The starting design was a 122-residue nanobody (VHH) modelled against a bacterial carboxymuconolactone decarboxylase-like domain-containing protein, where it lay across a mostly helical surface and the N-terminal tail.

Target sequence: MDDLHEIFTVFKKDFPEIYQGHEALGKKIHEEGGPLPEKVRWLVKLAVSGACRHALALETHIVKARKAGATEAEIKHTLLLIIQTAGFPTFMEAYSTYKRMT

Starting nanobody: EVQLVESGGGVVQPGGSLRLSCAASGFTIREYFLYWYRQAAGIERELIASIYFAGRTKYVDSVKGRFTISRDNSENTMYLQMNSLRAEDTGLYYCAALDADPSDGGQYTLYWGQGTLVTVSS

The predicted pose of the binder on its target:
Amino acid sequence: MDDLHEIFTVFKKDFPEIYQGHEALGKKIHEEGGPLPEKVRWLVKLAVSGACRHALALETHIVKARKAGATEAEIKHTLLLIIQTAGFPTFMEAYSTYKRMT
Amino acid sequence: EVQLVESGGGVVQPGGSLRLSCAASGFTIREYFLYWYRQAAGIERELIASIYFAGRTKYVDSVKGRFTISRDNSENTMYLQMNSLRAEDTGLYYCAALDADPSDGGQYTLYWGQGTLVTVSS
Repeated sequence: MDDLHEIFTVFKKDFPEIYQGHEALGKKIHEEGGPLPEKVRWLVKLAVSGACRHALALETHIVKARKAGATEAEIKHTLLLIIQTAGFPTFMEAYSTYKRMT
Repeated sequence: EVQLVESGGGVVQPGGSLRLSCAASGFTIREYFLYWYRQAAGIERELIASIYFAGRTKYVDSVKGRFTISRDNSENTMYLQMNSLRAEDTGLYYCAALDADPSDGGQYTLYWGQGTLVTVSS
């Protein structure tokens, strides 16, 4: 079965030091990378994951954005911003994912 | 405190059915990726079913069409309906919950239940 958690577990086992560096980099980016408040960081990340067509990451980023206080209007506006840069079909896939979480 | 408690395991004949439950406390299951794993004696745990935030499900081929993962957000409980059971389905069944996509580069937490035993014997 193809699941991100399963392949990530294999990655951690095969490359433990690279895993540790990846985790540390993510923490530094979020905590030290600049002044963006948590809500804005998760809105940016959901736009990126939507544009890259990473459906499970997009689901996670929407949940994180809501927990950080993002409104549904803010999430929808963020998804609309995908259209002009990554294309309307890419936006429609992301929006379909969003609507299944509403 | 986050807890997962499995129930519903037991002894059943080949061709029979069981429904496993995974009751969650300390978190809301709607906000987690949810999984069923099984472990036969002497081998590693195998992921057999997943349900994601948007309700999409995935199954390993050996259970597809026979097992159904589901959740009831109002009861904060996940289920595994197991039909047409076979001897090779015998094992310890675990539920698990993941609060983040691990490819995101941050820390994530995978929570495990203690397991419930399913025995399929003639």

All structures and binding effects were computed, and none was measured. Residues are numbered sequentially along each chain, without an antibody scheme.

In CDR1, binder E31 formed a salt bridge with target K67, while binder F33 and Y35 rested on target L56 and H5. CDR2 gripped target E59, and CDR3 spanned target H5, F8, K45 and H61. Framework residues Y37 and L47 met the target near its N-terminus. Each variant was built on the best design so far and compared with it.

The G106->W change was predicted to be neutral for binding. The CDR3 glycine had only grazed target E23, whereas tryptophan covered target G26, K27, H30 and W42. CDR1 meanwhile lost its salt bridge to target K67 and its packing on target L56, which may have offset the added surface. The mutation was set aside.

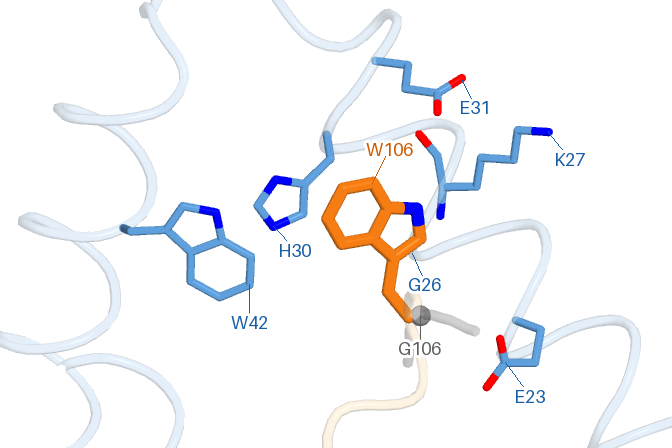
G106->W near target G26, K27, H30 and W42, with the old side chain gray, the new one orange and target residues blue. These views use one predicted model apiece and draw its polar contacts as dashes; the text counts only contacts that most of the models share.

The computed binding verdict for E31->D in the binder was steady. The shorter CDR1 acid still lay against target V63 and K67 but no longer formed the salt bridge, suggesting that this charge pair contributed little. Glutamate stayed.

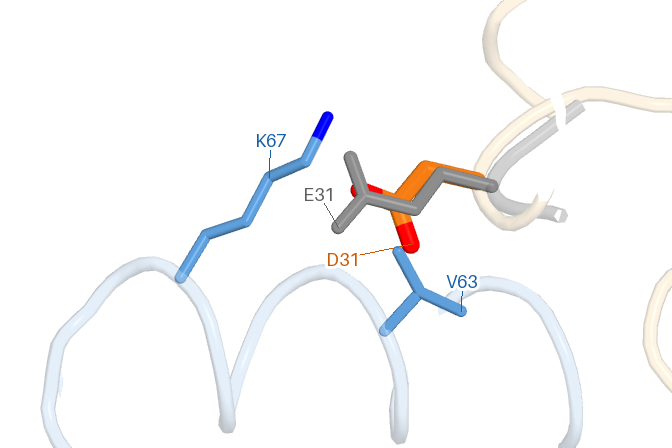
Binder E31->D beside target V63 and K67.

According to the prediction, F33->M + A100->V made the binder no better or worse at holding the target. In CDR1, methionine gave up the ring's packing on target L56 and only brushed T60. In CDR3, valine settled against target K64, which alanine had scarcely reached. Binder F53 and A54 lost their backbone hydrogen bonds to target E59. Gains and losses may have cancelled, and neither mutation was kept.

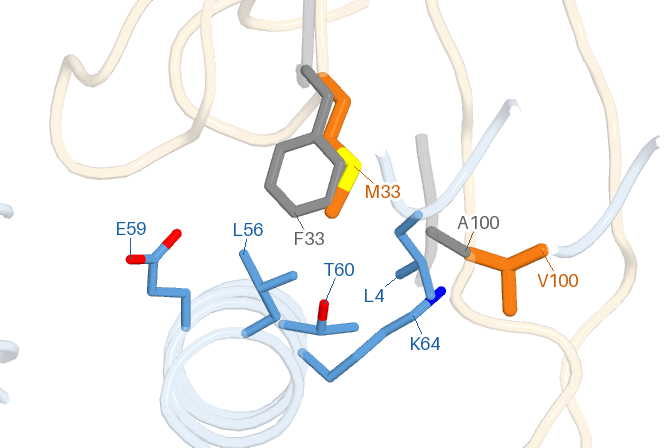
F33->M + A100->V with target L56, E59, T60 and K64.

Engineered into the best design so far, P102->Q loosened predicted binding. The CDR3 proline had rested on target F8, and the variant could not be placed reliably. Proline restricts the backbone, so a flexible, polar glutamine may have cost both loop shape and a nonpolar contact.

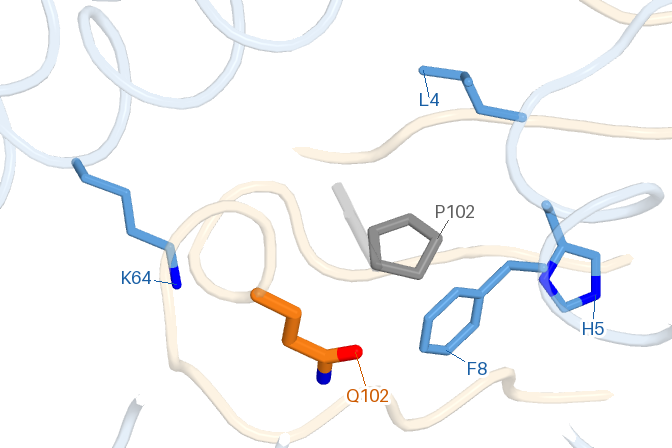
P102->Q laid onto the earlier design's pose, near target L4, H5 and F8.

The Y52->F change hurt modelled binding. The CDR2 tyrosine had hydrogen-bonded to target D3 and leaned on target L56. The variant's placement was uncertain, but phenylalanine lacks only the hydroxyl, which pointed to that hydrogen bond as the important loss.

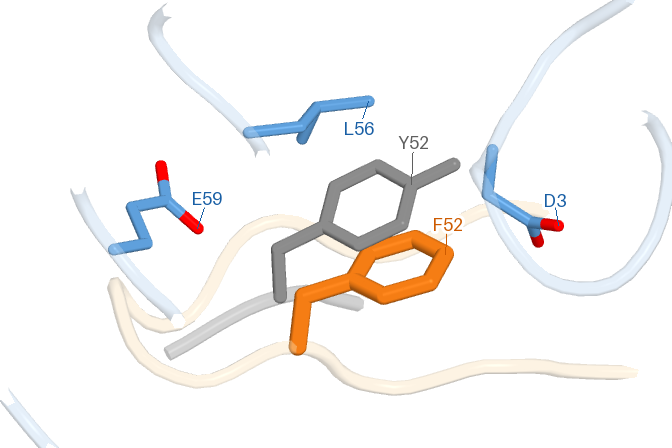
Y52->F beside target D3 and L56.

For R56->I, the predicted binding verdict was unchanged. The CDR2 arginine had paired with target E59 while sitting close to the like charge of target R100, which isoleucine merely skimmed. Removing an attraction and a repulsion together plausibly evened out, and arginine was retained.

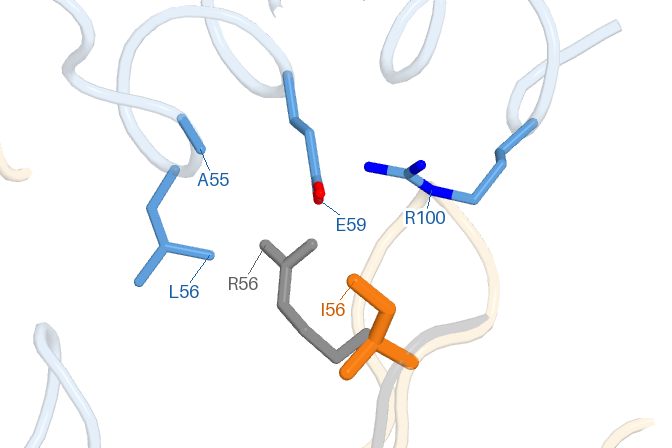
R56->I near target E59 and R100.

By the prediction, Q107->K left the binder's hold about the same. The CDR3 glutamine had hardly reached target E23, and lysine found no lasting partner despite that nearby acid. It was not carried forward.

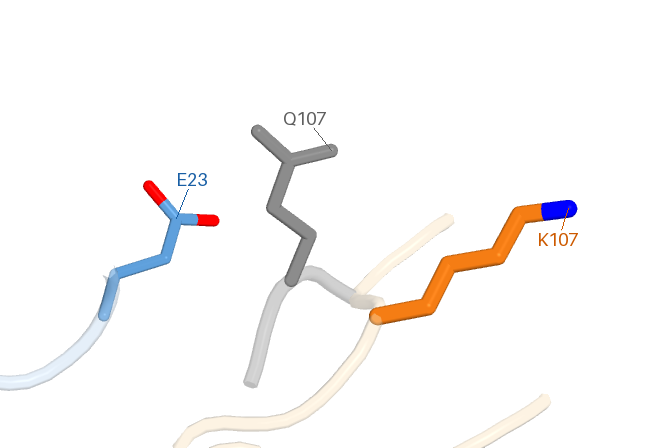
Q107->K with target E23.

Introduced into the best design so far, still the starting sequence, Y35->N weakened computed binding. The CDR1 ring had lain against target H5, and no dependable pose emerged without it. A small polar amide probably could not fill the same space.

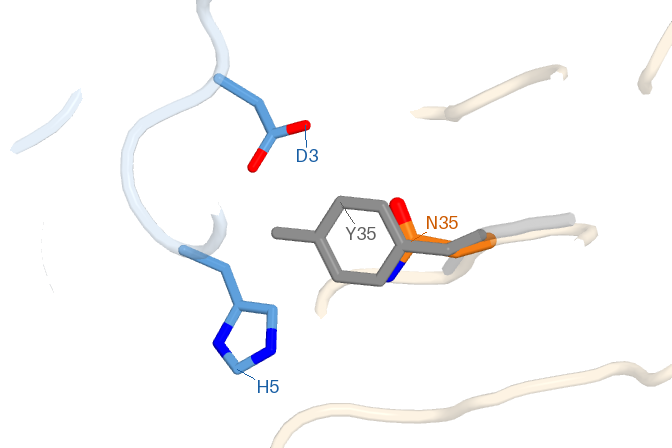
Y35->N near target D3 and H5.

The F53->I change greatly helped predicted binding and gave a new best design so far. This CDR2 position kept its backbone hydrogen bond to target E59 and its packing on E59, V63 and M101, but left T60. Neighboring binder A54 gained target M101, while binder E31 and Y108 stopped packing on target K67 and H5, respectively. A compact, branched side chain may have fitted the helical surface better, although these modest shifts did not explain so large a gain.

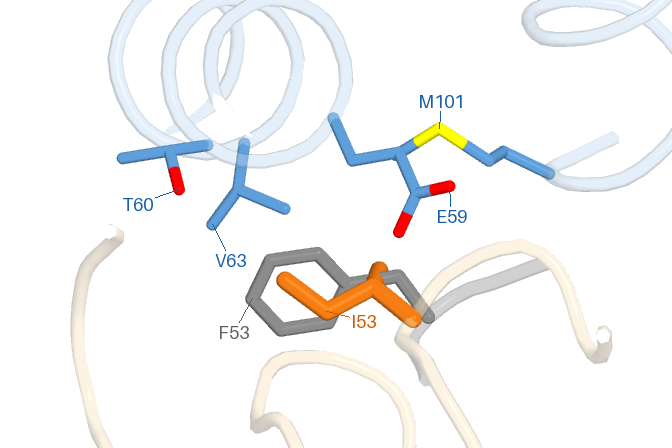
F53->I among target E59, T60, V63 and M101.

The modelled verdict on K58->H was steady binding. The CDR2 lysine had touched target M1 and hydrogen-bonded to the backbone of D2. Histidine only grazed D2, and binder S50 lost a hydrogen bond to target D3. These contacts appeared dispensable, but with no gain, lysine stayed.

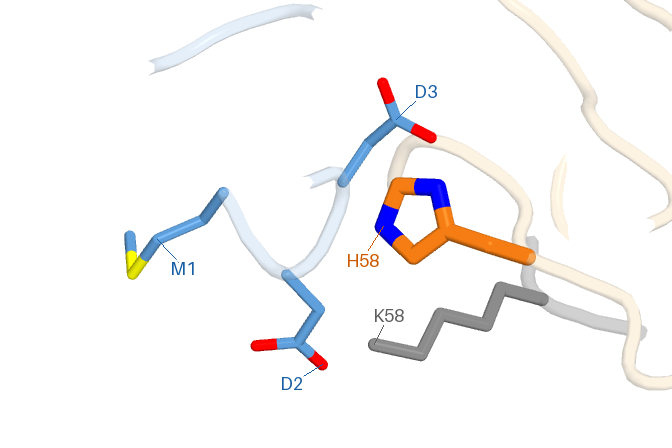
K58->H beside target M1, D2 and D3.

According to the prediction, I53->W made the binder far worse at holding the target. Isoleucine had fitted against target E59, V63 and M101, whereas the tryptophan variant had no trustworthy placement. Since phenylalanine had also trailed isoleucine, the site seemed too tight for bulky rings.

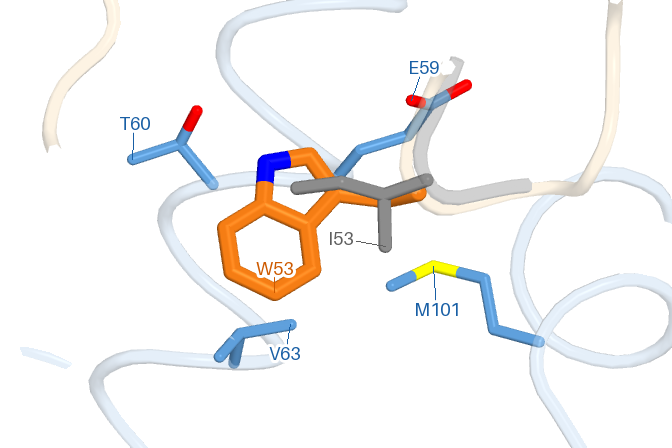
I53->W with target E59, V63 and M101.

Engineered into the best design so far, which now carried I53, G106->W tightened predicted binding and was kept. In place of glycine's glancing contact with target E23, the indole lay across target G26, K27 and H30, and binder V60 gained contact with target M1. This time the CDR1 losses did not recur, perhaps explaining why a previously neutral mutation paid off.

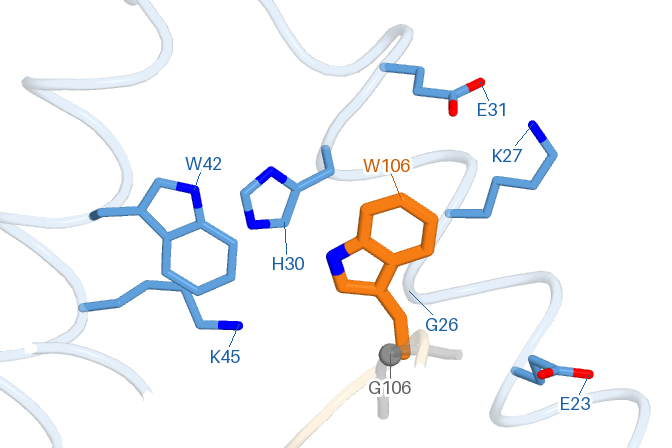
G106->W near target E23, G26, K27 and H30.

The I53->K + K58->H change badly hurt computed binding. In CDR2, K53 held target E59 and gained a hydrogen bond to T60 but left the nonpolar V63 and M101, while H58 lost the bond to target D2. Binder Y35 and A54 gained hydrogen bonds to target D3 and R100, and binder D101 came away from target L56 and A57. Because K58->H alone had been neutral on an earlier design, the charge at position 53 was the likelier cause.

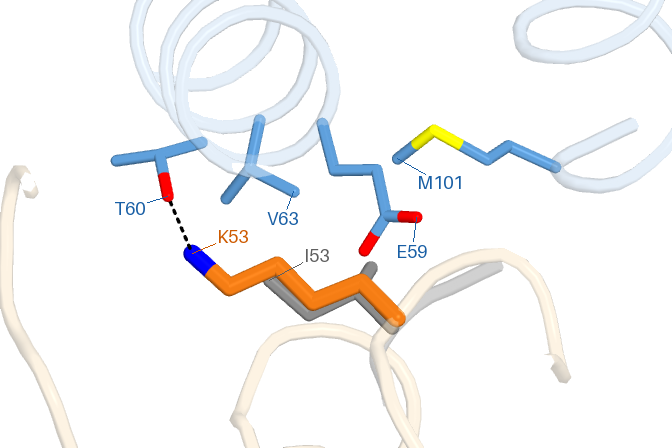
I53->K among target E59, T60, V63 and M101.

For R30->S, the computed verdict was little change in binding. The CDR1 arginine had hydrogen-bonded to the backbone of target M101, and serine made no stable contact. Elsewhere the binder gained contacts with target D3 and H5 and shed others with M1, L56 and M101, apparently an even trade. Arginine remained.

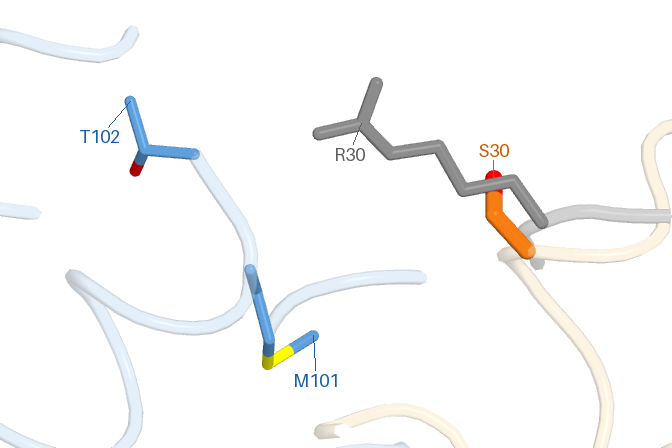
R30->S near target M101 and T102.

The prediction had Y35->F + L110->I making the binder better at holding the target, and both were carried forward. In CDR1, Y35 had by now only skimmed target D3 and H5, whereas phenylalanine packed against D3. In CDR3, isoleucine kept leucine's contact with target H5. Binder F33 and L98 gained target L4, and binder Y52 gained packing on target D3. Binder L98 left target H5, and binder D101 lost contacts with target L56 and A57. Closer packing near the target's N-terminus may have helped, but neither mutation was tested alone.

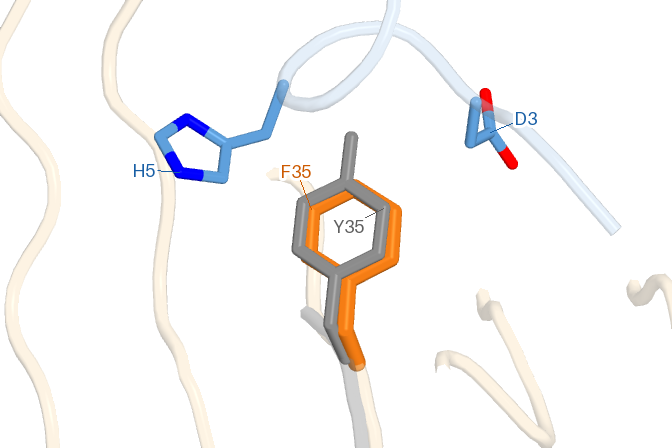
Y35->F beside target D3 and H5.

Placed in the best design so far, W106->V loosened modelled binding. The CDR3 tryptophan had spanned target G26, K27, H30 and E31, while valine reached only target W42. The binder also lost packing on target D3 and L4, though it gained contacts with target H5, E59 and T102. Valine was probably too small to cover the patch.

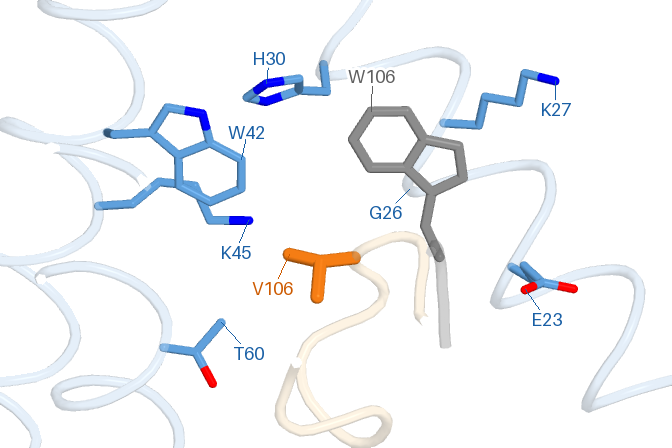
W106->V with target G26, K27, H30 and W42.

The A54->Y change was predicted to hurt binding severely. The CDR2 alanine had nestled against target E59 and M101, with a backbone hydrogen bond to E59. The variant gave no reliable pose, so crowding by the large ring remained an inference.

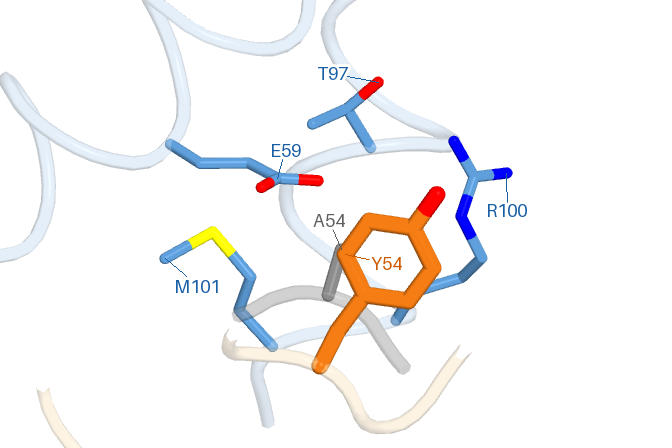
A54->Y near target E59, T97, R100 and M101.

The best design overall carried Y35->F + F53->I + G106->W + L110->I. Its predicted binding was far better than the start's, and its interface was modelled with confidence.

Final nanobody: EVQLVESGGGVVQPGGSLRLSCAASGFTIREYFLFWYRQAAGIERELIASIYIAGRTKYVDSVKGRFTISRDNSENTMYLQMNSLRAEDTGLYYCAALDADPSDGWQYTIYWGQGTLVTVSS

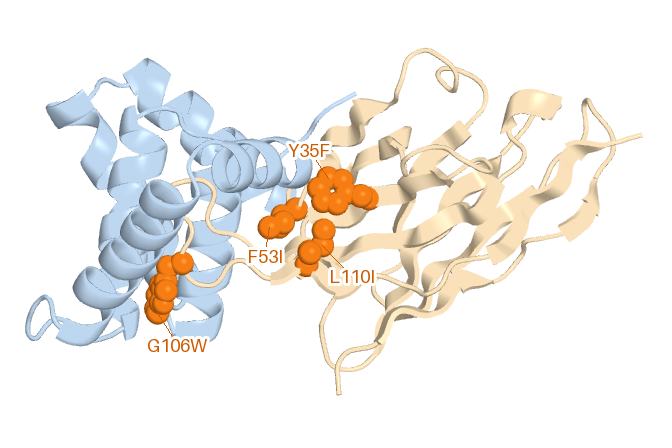
The whole final complex, with the target pale blue, the binder pale orange and side chains that differ from the start as orange spheres.

The predictions favored a binder that covered three areas of this target. Against target E59, V63 and M101, they preferred compact nonpolar side chains, isoleucine at binder position 53 and alanine at 54, with backbone hydrogen bonds to E59. Rings at either position, and probably a charge at 53, were features to avoid. Over target G26, K27 and H30, they favored a broad tryptophan at binder position 106 over glycine or valine, though its advantage over glycine appeared only once I53 was present.

Around target D3, L4 and H5, they favored the hydroxyl of binder Y52 and a ring at binder position 35, best as phenylalanine together with I110. Small polar asparagine at 35 fared worse, as did glutamine in place of the rigid binder P102. Changes to the charged or polar side chains at binder positions 30, 31, 56, 58 and 107 mattered little on their own, so predicted binding seemed to depend more on side-chain fit than on the salt bridges tested.